Side-chain edits at the interface of an antibody Fv with ThiS

The target is ThiS, a small bacterial sulfur carrier protein of thiamine biosynthesis. The site spans strands, loops and a short helix, with nonpolar side chains set among acidic residues and lysines.

Target sequence: MIQVNGKDFEWEEDLTVQKLLEKKRYTYPKIIVKVNDHLIPKEEYELTPIHDGDDVKVIHLLAGG

Starting Fv: VH: QVQLQQSGSEMARPGASVKLPCKASGDIFSVLYIHWVKQRHGHGPEWIGNIYSELNYINYAEKFKNKVTLTVDRSSRTVYMHLSRLTSEDSAVYYCTRFSAYLGEYYWGQGTSLTVSS VL: DILMTQTPLSLPVSLGDQASISCRSSQNLQTSSGINYLEWYLQRPGQSPKLLIYKASNRYSGVPDRFSGSGSGTDFTLKISRVEAEDLGIYYCFQSRYTPLTFGGGTKLEIK

Backbone model:
């Protein structure tokens, strides 16, 4: 079980940041992703594993730019 | 292969401002995520803050938030650290670094030696 | 802010000795998933810091296997099984879990 924005989400083997965003249907807004308070650059999403017990924050920045 | 290019030495007078570059080359990523570290002679390193270029997302250590401004020029792939109201306490080597614990990737610039003197 | 305390501050050795450096954090660096956000750096005079160990125990690419990291939570150790001349310098632990990111005060590894 992991946390996503403070809510439980079931962890699965081989979960990555990219797969999490796809499952949550966060397709391509301007976002900041943090795993255990670590910012993950967008080009690292596919390579960044999420481990059971991780705390994930997905921060959607409102239209400013 | 990623390289972070910094100027070797910078000189400034007290009360002035300076803008220190950190240019990323050889990087396969289009975005920049750069941390800055201060090290005074004879002292340990201190983390200053970081900047993520995609959304101009910036974090500062509290100690530095009224001294330092981070900016990015995406076209030149350069991050700048602006230091204001310089004093002798700002004389130090300033490193830029890029790292990812998840990918096991760690890169450091060679450092810029800033000397603030009258 | 997380205080990182290294001991000893100075570690005189003969070449070939084993060396052991301790780092203690004021807060838990281990996540609920078991990851310890603790790095070890070596800084030689006039050089930028060079990474040795990340996530407490992972040796960085190109780092000799005489370097090993261990520990979890708040207590961490770097060991050098046989000190060589190139290992001399100042060692820093660094916590990367919580902003502001913080370094230890350093341990100078030097010849007796």
């Amino acid at each position: 079980m992991i946390q996503v924005n403070g809510k439980d989400f079931e962890w699965e083997e081989d979960l990555t940041v990219q797969k999490l965003l796809e499952k949550k249907r966060y397709t391509y807004p301007k976002i900041i992703v943090k795993v255990n308070d670590h910012l993950i650059p967008k080009e690292e999403y596919e390579l960044t594993p999420i481990h059971d017990g991780d705390d994930v924050k997905v921060i959607h920045l409102l239209a400013g730019g | 292969q990623v390289q972070l290019q910094q100027s070797g030495s910078e000189m400034a007078r007290p009360g002035a401002s300076v803008k220190l570059p950190c240019k990323a080359s050889g990087d396969i990523f289009s975005v920049l995520y750069i941390h800055w570290v201060k090290q005074r002679h004879g002292h340990g390193p201190e983390w200053i803050g970081n900047i993520y270029s995609e959304l101009n997302y910036i974090n500062y250590a509290e100690k530095f938030k009224n001294k330092v401004t981070l900016t990015v020029d995406r076209s030149s792939r350069t991050v700048y650290m602006h230091l204001s109201r310089l004093t002798s306490e700002d004389s130090a080597v300033y490193y830029c670094t890029r790292f990812s614990a998840y990918l096991g990737e760690y890169y450091w610039g060679q450092g810029t030696s800033l000397t603030v003197s009258s | 802010d997380i205080l990182m305390t290294q001991t000893p501050l100075s570690l005189p050795v003969s070449l070939g000795d084993q060396a052991s450096i301790s780092c203690r954090s004021s807060q838990n660096l281990q996540t609920s998933s078991g990851i310890n956000y603790l790095e070890w750096y070596l800084q030689r005079p006039g050089q930028s810091p060079k990474l040795l160990i990340y996530k407490a125990s992972n040796r960085y690419s190109g780092v000799p296997d005489r370097f090993s990291g261990s520990g979890s939570g708040t207590d961490f150790t770097l060991k050098i099984s046989r000190v060589e001349a190139e290992d001399l310098g100042i060692y820093y632990c660094f916590q990367s879990r919580y902003t502001p990111l913080t370094f230890g005060g350093g341990t100078k590894l030097e010849i007796k």

All structures and binding changes described here are a computational model's predictions, not observations. Numbering is sequential along each chain. Binder residues are marked VH or VL, and unmarked residues belong to ThiS. Each step is compared with the template, the best design up to that point.

Step 1 changes VH tyrosine 52 to aspartate and scores far below the template. The tyrosine, in CDR-H2, rests against Ile32, Leu39 and Pro41 and hydrogen bonds to the Lys42 backbone. The variant cannot be placed reliably on ThiS, probably because a short, charged side chain suits this nonpolar patch poorly.

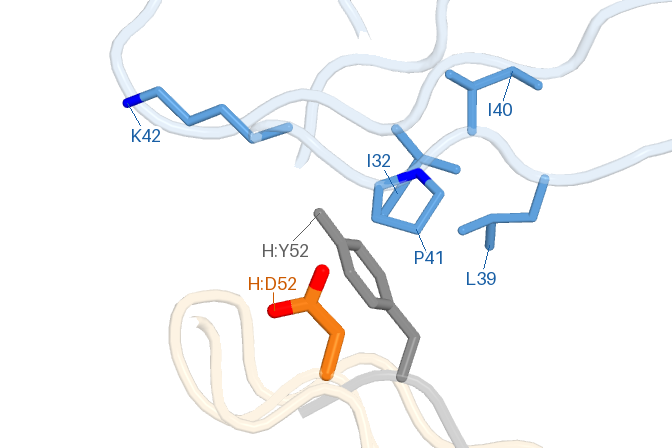
VH tyrosine 52 (gray) to aspartate (orange), with target residues including Ile32, Leu39, Pro41 and Lys42 in blue. These views use one predicted model apiece and draw its polar contacts as dashes; the description keeps to bonds found in a majority of the models.

Step 2 combines VH tyrosine 52 to phenylalanine, VL serine 33 to aspartate and VL tyrosine 37 to glutamate, and scores far below the template. VL Ser33 normally hydrogen bonds to Asp54, while VL Tyr37 lies against Asn36 and His38. No dependable complex emerges. Repulsion from Asp54 is plausible, but the edits' effects cannot be separated.

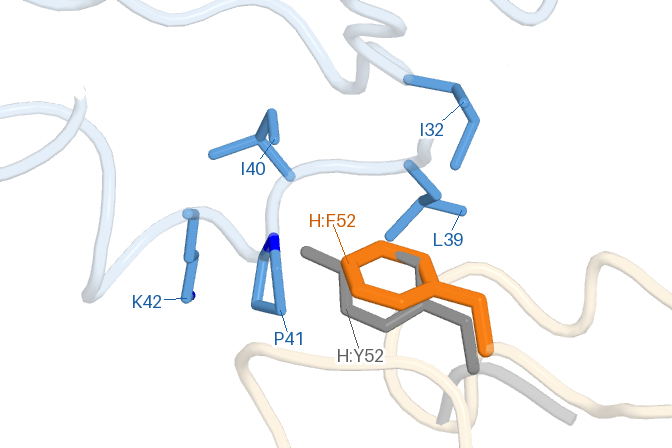
VH tyrosine 52 to phenylalanine, overlaid on the template's pose near Ile32, Leu39, Pro41 and Lys42.

In step 3, VL tyrosine 37 to arginine scores far below the template. The variant's position on the target is uncertain, and a long, positive side chain may be hard to accommodate where the ring meets Asn36 and His38.

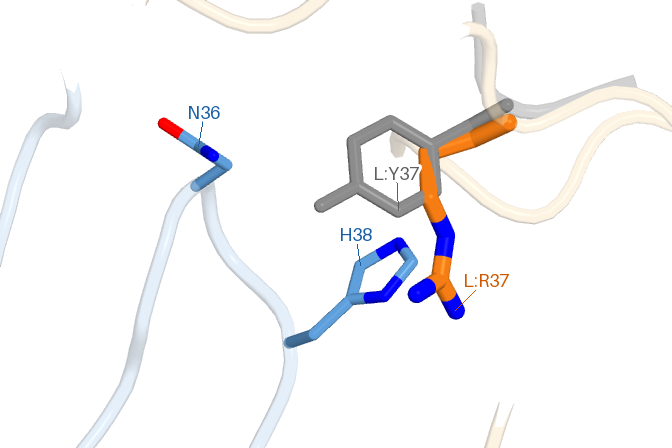
VL tyrosine 37 to arginine, overlaid on the template's pose beside Asn36 and His38.

Step 4, VL threonine 99 to glutamate, scores above the template and is carried forward. Neither side chain at this CDR-L3 position touches ThiS consistently, and VH Ser100 loses its hydrogen bond to Glu44, so the contacts do not explain the gain.

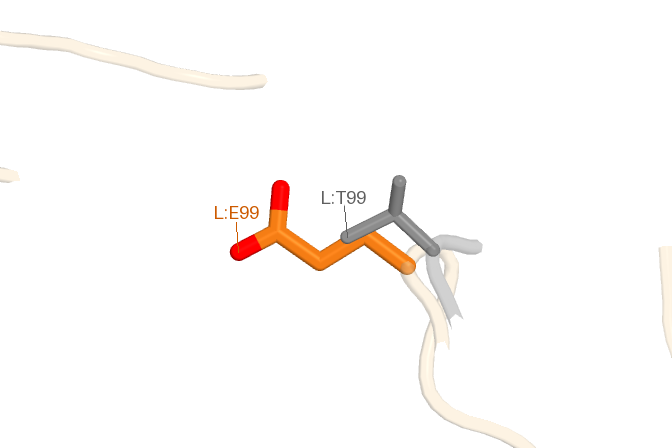
VL threonine 99 to glutamate, with no target residue near enough to draw.

Step 5 changes VH phenylalanine 29 to leucine, VH leucine 55 to phenylalanine and VH serine 100 to asparagine, and scores far above the template. VH Leu29 reaches Glu44 as well as Glu43, and VH Phe55 keeps Lys30 and Leu61 but gives up Ile32. VH Asn100 hydrogen bonds to the Leu39 backbone, whereas the shorter serine has no lasting contact. That extra reach may help, although no edit is tested alone. All three enter the template.

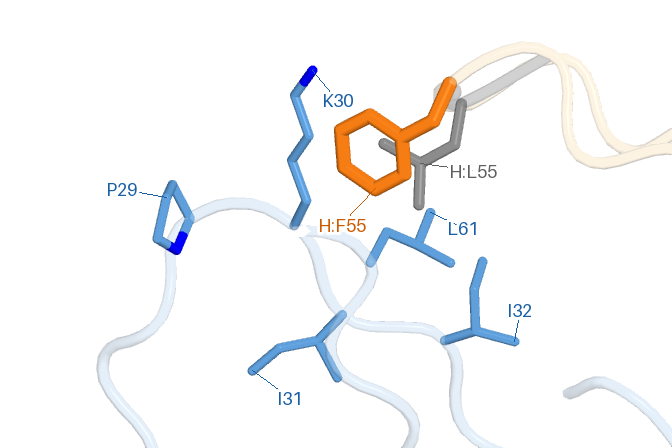
VH leucine 55 to phenylalanine, near Lys30, Ile32 and Leu61.

Step 6 brings together VH tyrosine 102 to aspartate, VH leucine 103 to isoleucine and VL serine 33 to aspartate, scoring far below the template. VH Tyr102, in CDR-H3, sits among Val35, His38, Ile40 and Thr48 and hydrogen bonds to His51, Asp54 and the Pro49 backbone, while VH Leu103 meets Ile40 and Glu44. The variant has no trustworthy placement. Both new aspartates replace partners of Asp54 and may repel it.

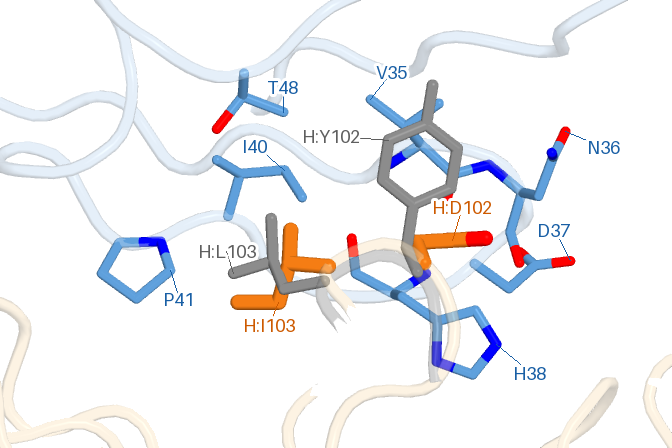
VH tyrosine 102 to aspartate and VH leucine 103 to isoleucine, overlaid on the template's pose near Val35, His38, Ile40 and Thr48.

With VL tyrosine 37 to methionine, step 7 scores about level with the template and is not kept. Methionine loses the packing and hydrogen bond with Asn36 and only grazes His38. Those contacts appear dispensable when the replacement is uncharged, though gains elsewhere, including a VH Tyr57 hydrogen bond to Lys34, may compensate.

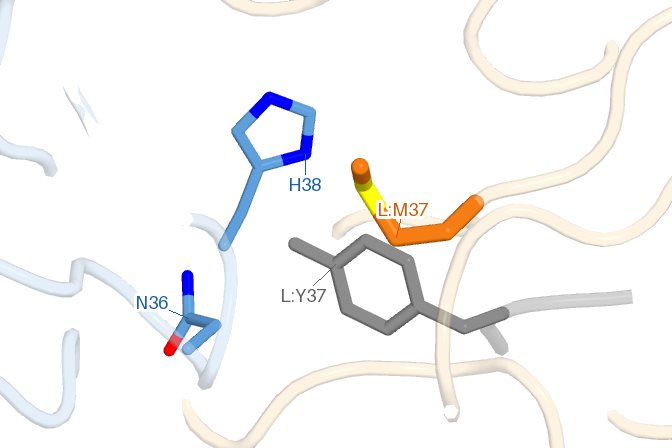
VL tyrosine 37 to methionine, beside Asn36 and His38.

Step 8, VH tyrosine 102 to histidine, scores far below the template. Histidine leaves the tyrosine's pocket to lie against Leu47, with its backbone bonded to Glu44, and VH Ser30 loses its hydrogen bonds to Glu43. The smaller, more polar ring seems unable to hold the loop in place.

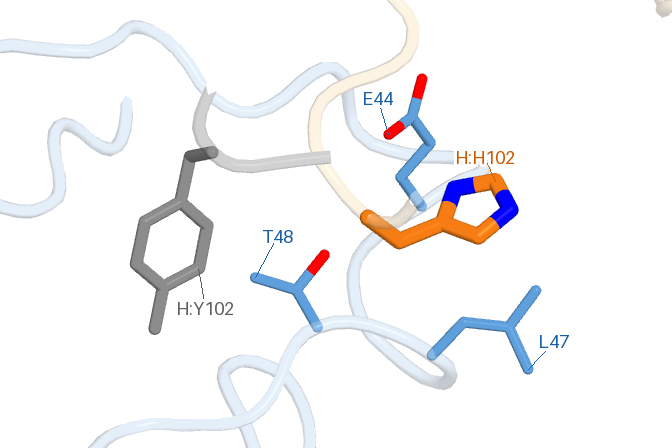
VH tyrosine 102 to histidine, with the template overlaid on the new pose near Glu44, Leu47 and Thr48.

In step 9, VL leucine 101 to tyrosine scores above the template and is retained. Leucine makes no sustained contact, whereas tyrosine lies against His38 and hydrogen bonds to it and to the Asp37 backbone. VH Phe99 and VH Ala101 also close around His38, and VL Arg97 gains a salt bridge with Asp55. A long ring with a hydroxyl tip appears to suit this polar loop.

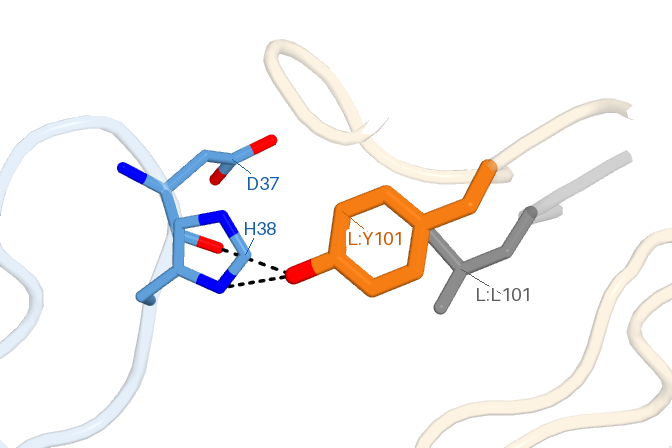
VL leucine 101 to tyrosine, beside Asp37 and His38.

Step 10 changes VL tyrosine 101 to glutamate, and the variant scores far below the template. Glutamate only brushes His38 and makes none of the tyrosine's hydrogen bonds, while VH Phe99 and VH Ala101 also lose His38. Negative charge near Asp37 may add to the cost.

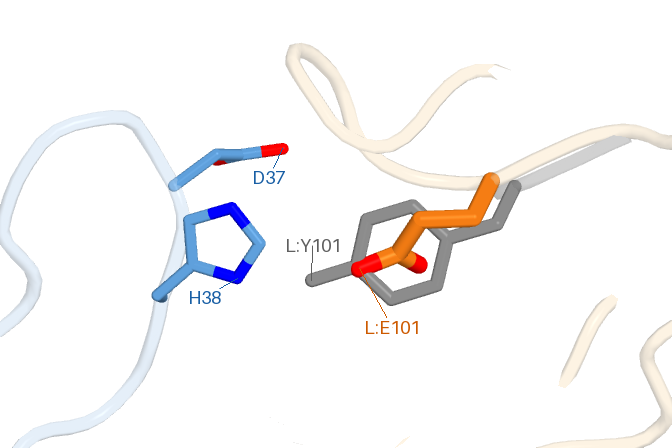
VL tyrosine 101 to glutamate, beside Asp37 and His38.

Step 11 combines VH leucine 29 to lysine, VH phenylalanine 55 to isoleucine and VL tyrosine 101 to serine, and scores below the template. The lysine adds a salt bridge with Glu44 and the isoleucine picks up Ile32. However, the serine makes no stable contact, and VH Glu54 loses its salt bridge with Lys42. The losses presumably outweigh the gains.

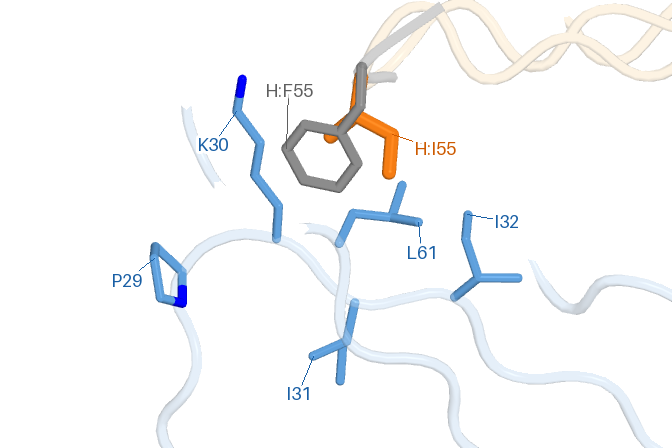
VH phenylalanine 55 to isoleucine, near Lys30, Ile32 and Leu61.

In step 12, VH tyrosine 52 to serine, VH alanine 101 to asparagine and VL tyrosine 98 to lysine together score far below the template. The serine scarcely reaches Leu39 and loses Ile32, Pro41 and Lys42. The asparagine adds a hydrogen bond from its backbone to His38, and VL position 98 stays at the fringe of Asp37. Given step 1, the missing VH Tyr52 ring is a likely contributor.

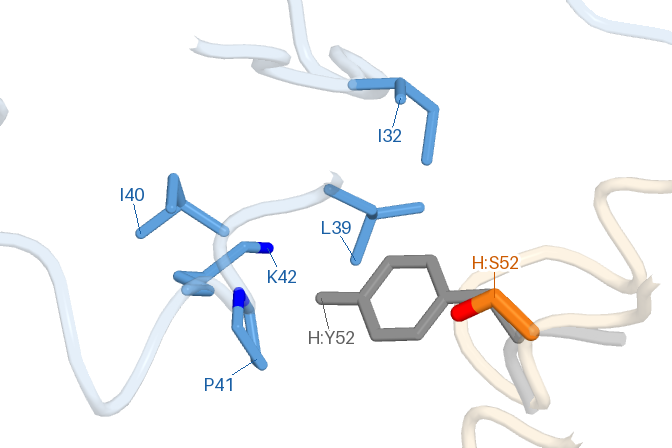
VH tyrosine 52 to serine, near Ile32, Leu39, Pro41 and Lys42.

Step 13, VH tyrosine 102 to leucine, scores below the template. Leucine stays in the pocket against Val35, Thr48 and Pro49, but its side chain cannot hydrogen bond. The retained nonpolar packing may explain why it costs less than histidine.

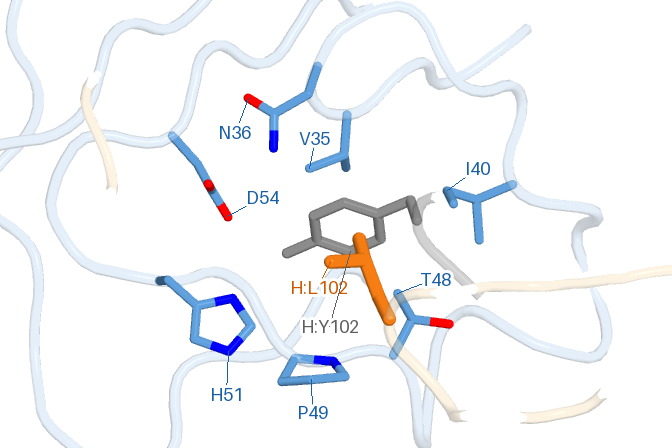
VH tyrosine 102 to leucine, among Val35, Thr48, Pro49, His51 and Asp54.

Step 14 changes VH leucine 29 to isoleucine, VL serine 96 to asparagine and VL tyrosine 101 to leucine, and scores far below the template. The isoleucine no longer holds Glu43 and Glu44, and the leucine gives up Asp37 and His38. VL position 96 keeps its backbone hydrogen bond to His38. Reversing step 9 probably accounts for part of the drop.

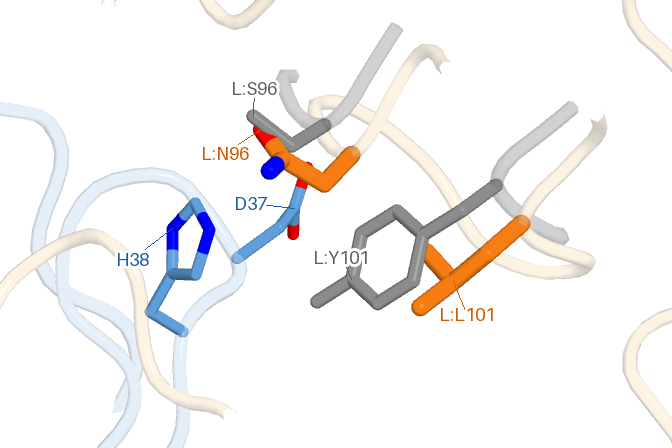
VL serine 96 to asparagine and VL tyrosine 101 to leucine, beside Asp37 and His38.

In step 15, VH phenylalanine 55 to histidine scores about the same as the template, which is left unchanged. Either ring rests on Lys30 and Leu61, suggesting that this position tolerates some polarity.

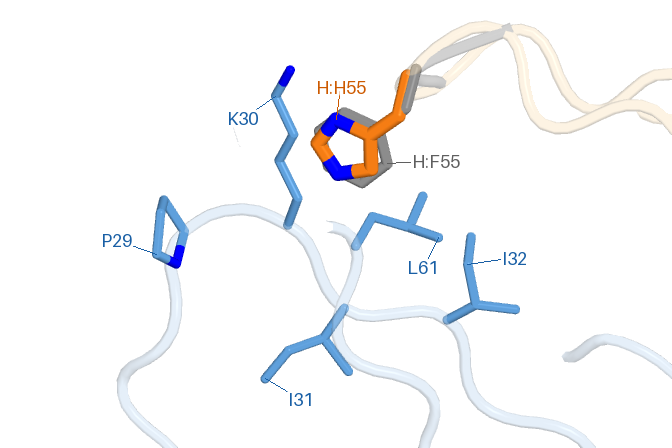
VH phenylalanine 55 to histidine, near Lys30, Ile32 and Leu61.

With VH tyrosine 102 to arginine, step 16 scores far below the template. Arginine keeps Val35, Thr48 and the Pro49 backbone bond and forms a salt bridge with Asp54. It loses His38, Ile40 and His51, however, and neighboring CDR-H3 residues release His38 and Leu39. Charge pairing apparently cannot replace the fit of the ring.

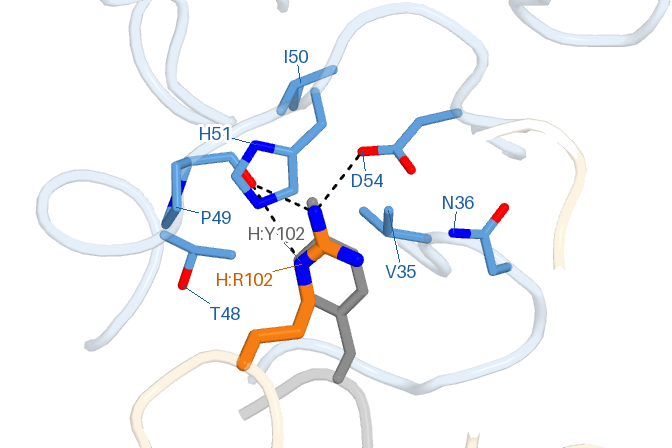
VH tyrosine 102 to arginine, among Val35, Thr48, Pro49, His51 and Asp54.

Step 17, VL tyrosine 101 to arginine, scores far below the template. Arginine only skims Asp37 and His38, without the tyrosine's hydrogen bonds, and VH Phe99 and VH Ala101 lose His38. Since both charges fare poorly here, shape and hydroxyl placement probably matter more than the sign of the charge.

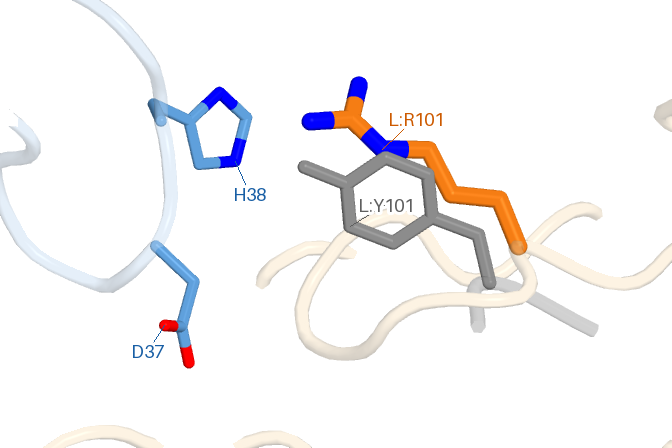
VL tyrosine 101 to arginine, beside Asp37 and His38.

Step 18 changes VL serine 32 to glutamate and scores roughly even with the template, so the serine stays. Both residues touch Gly53, and the carboxylate finds no new partner.

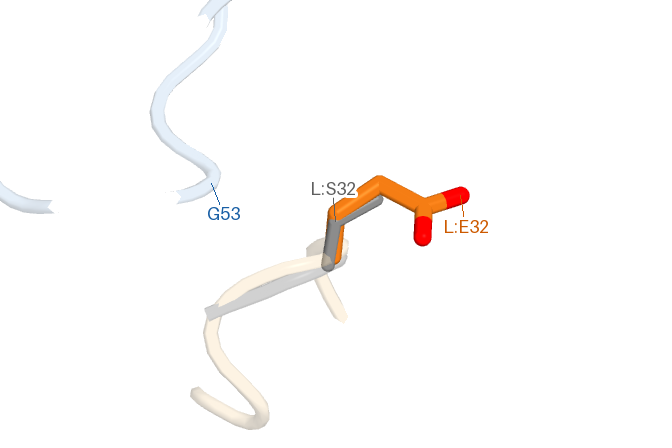
VL serine 32 to glutamate, beside Gly53.

The best design is the template produced by step 9, which scores far above the starting Fv and has a confidently predicted interface. It carries VH Leu29, VH Phe55, VH Asn100, VL Glu99 and VL Tyr101.

Final Fv: VH: QVQLQQSGSEMARPGASVKLPCKASGDILSVLYIHWVKQRHGHGPEWIGNIYSEFNYINYAEKFKNKVTLTVDRSSRTVYMHLSRLTSEDSAVYYCTRFNAYLGEYYWGQGTSLTVSS VL: DILMTQTPLSLPVSLGDQASISCRSSQNLQTSSGINYLEWYLQRPGQSPKLLIYKASNRYSGVPDRFSGSGSGTDFTLKISRVEAEDLGIYYCFQSRYEPYTFGGGTKLEIK

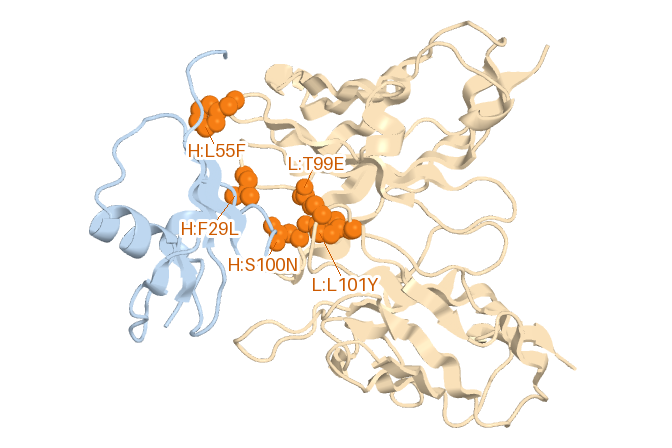
The final complex, with ThiS in pale blue, the Fv in pale orange and side chains that differ from the start as orange spheres.

The predictions favor an interface carried by three tyrosines, each pairing ring packing with hydrogen bonding. VH Tyr52 covers Ile32, Leu39 and Pro41, VH Tyr102 fills the pocket from Val35 and Ile40 to His51 and Asp54, and VL Tyr101 engages Asp37 and His38. They also favor VH Leu29, VH Phe55 and VH Asn100 as a set, along with VL Glu99, which forms a salt bridge with Lys34 in the final model although not when first introduced.

There is room for methionine at VL 37, histidine at VH 55 and glutamate at VL 32, each with little change in predicted binding. The predictions disfavor arginine at VL 37 and smaller or charged replacements for the three tyrosines, even when a salt bridge results. Acidic side chains in place of the hydrogen-bond partners of Asp54 also look unfavorable, though that evidence comes only from combined edits.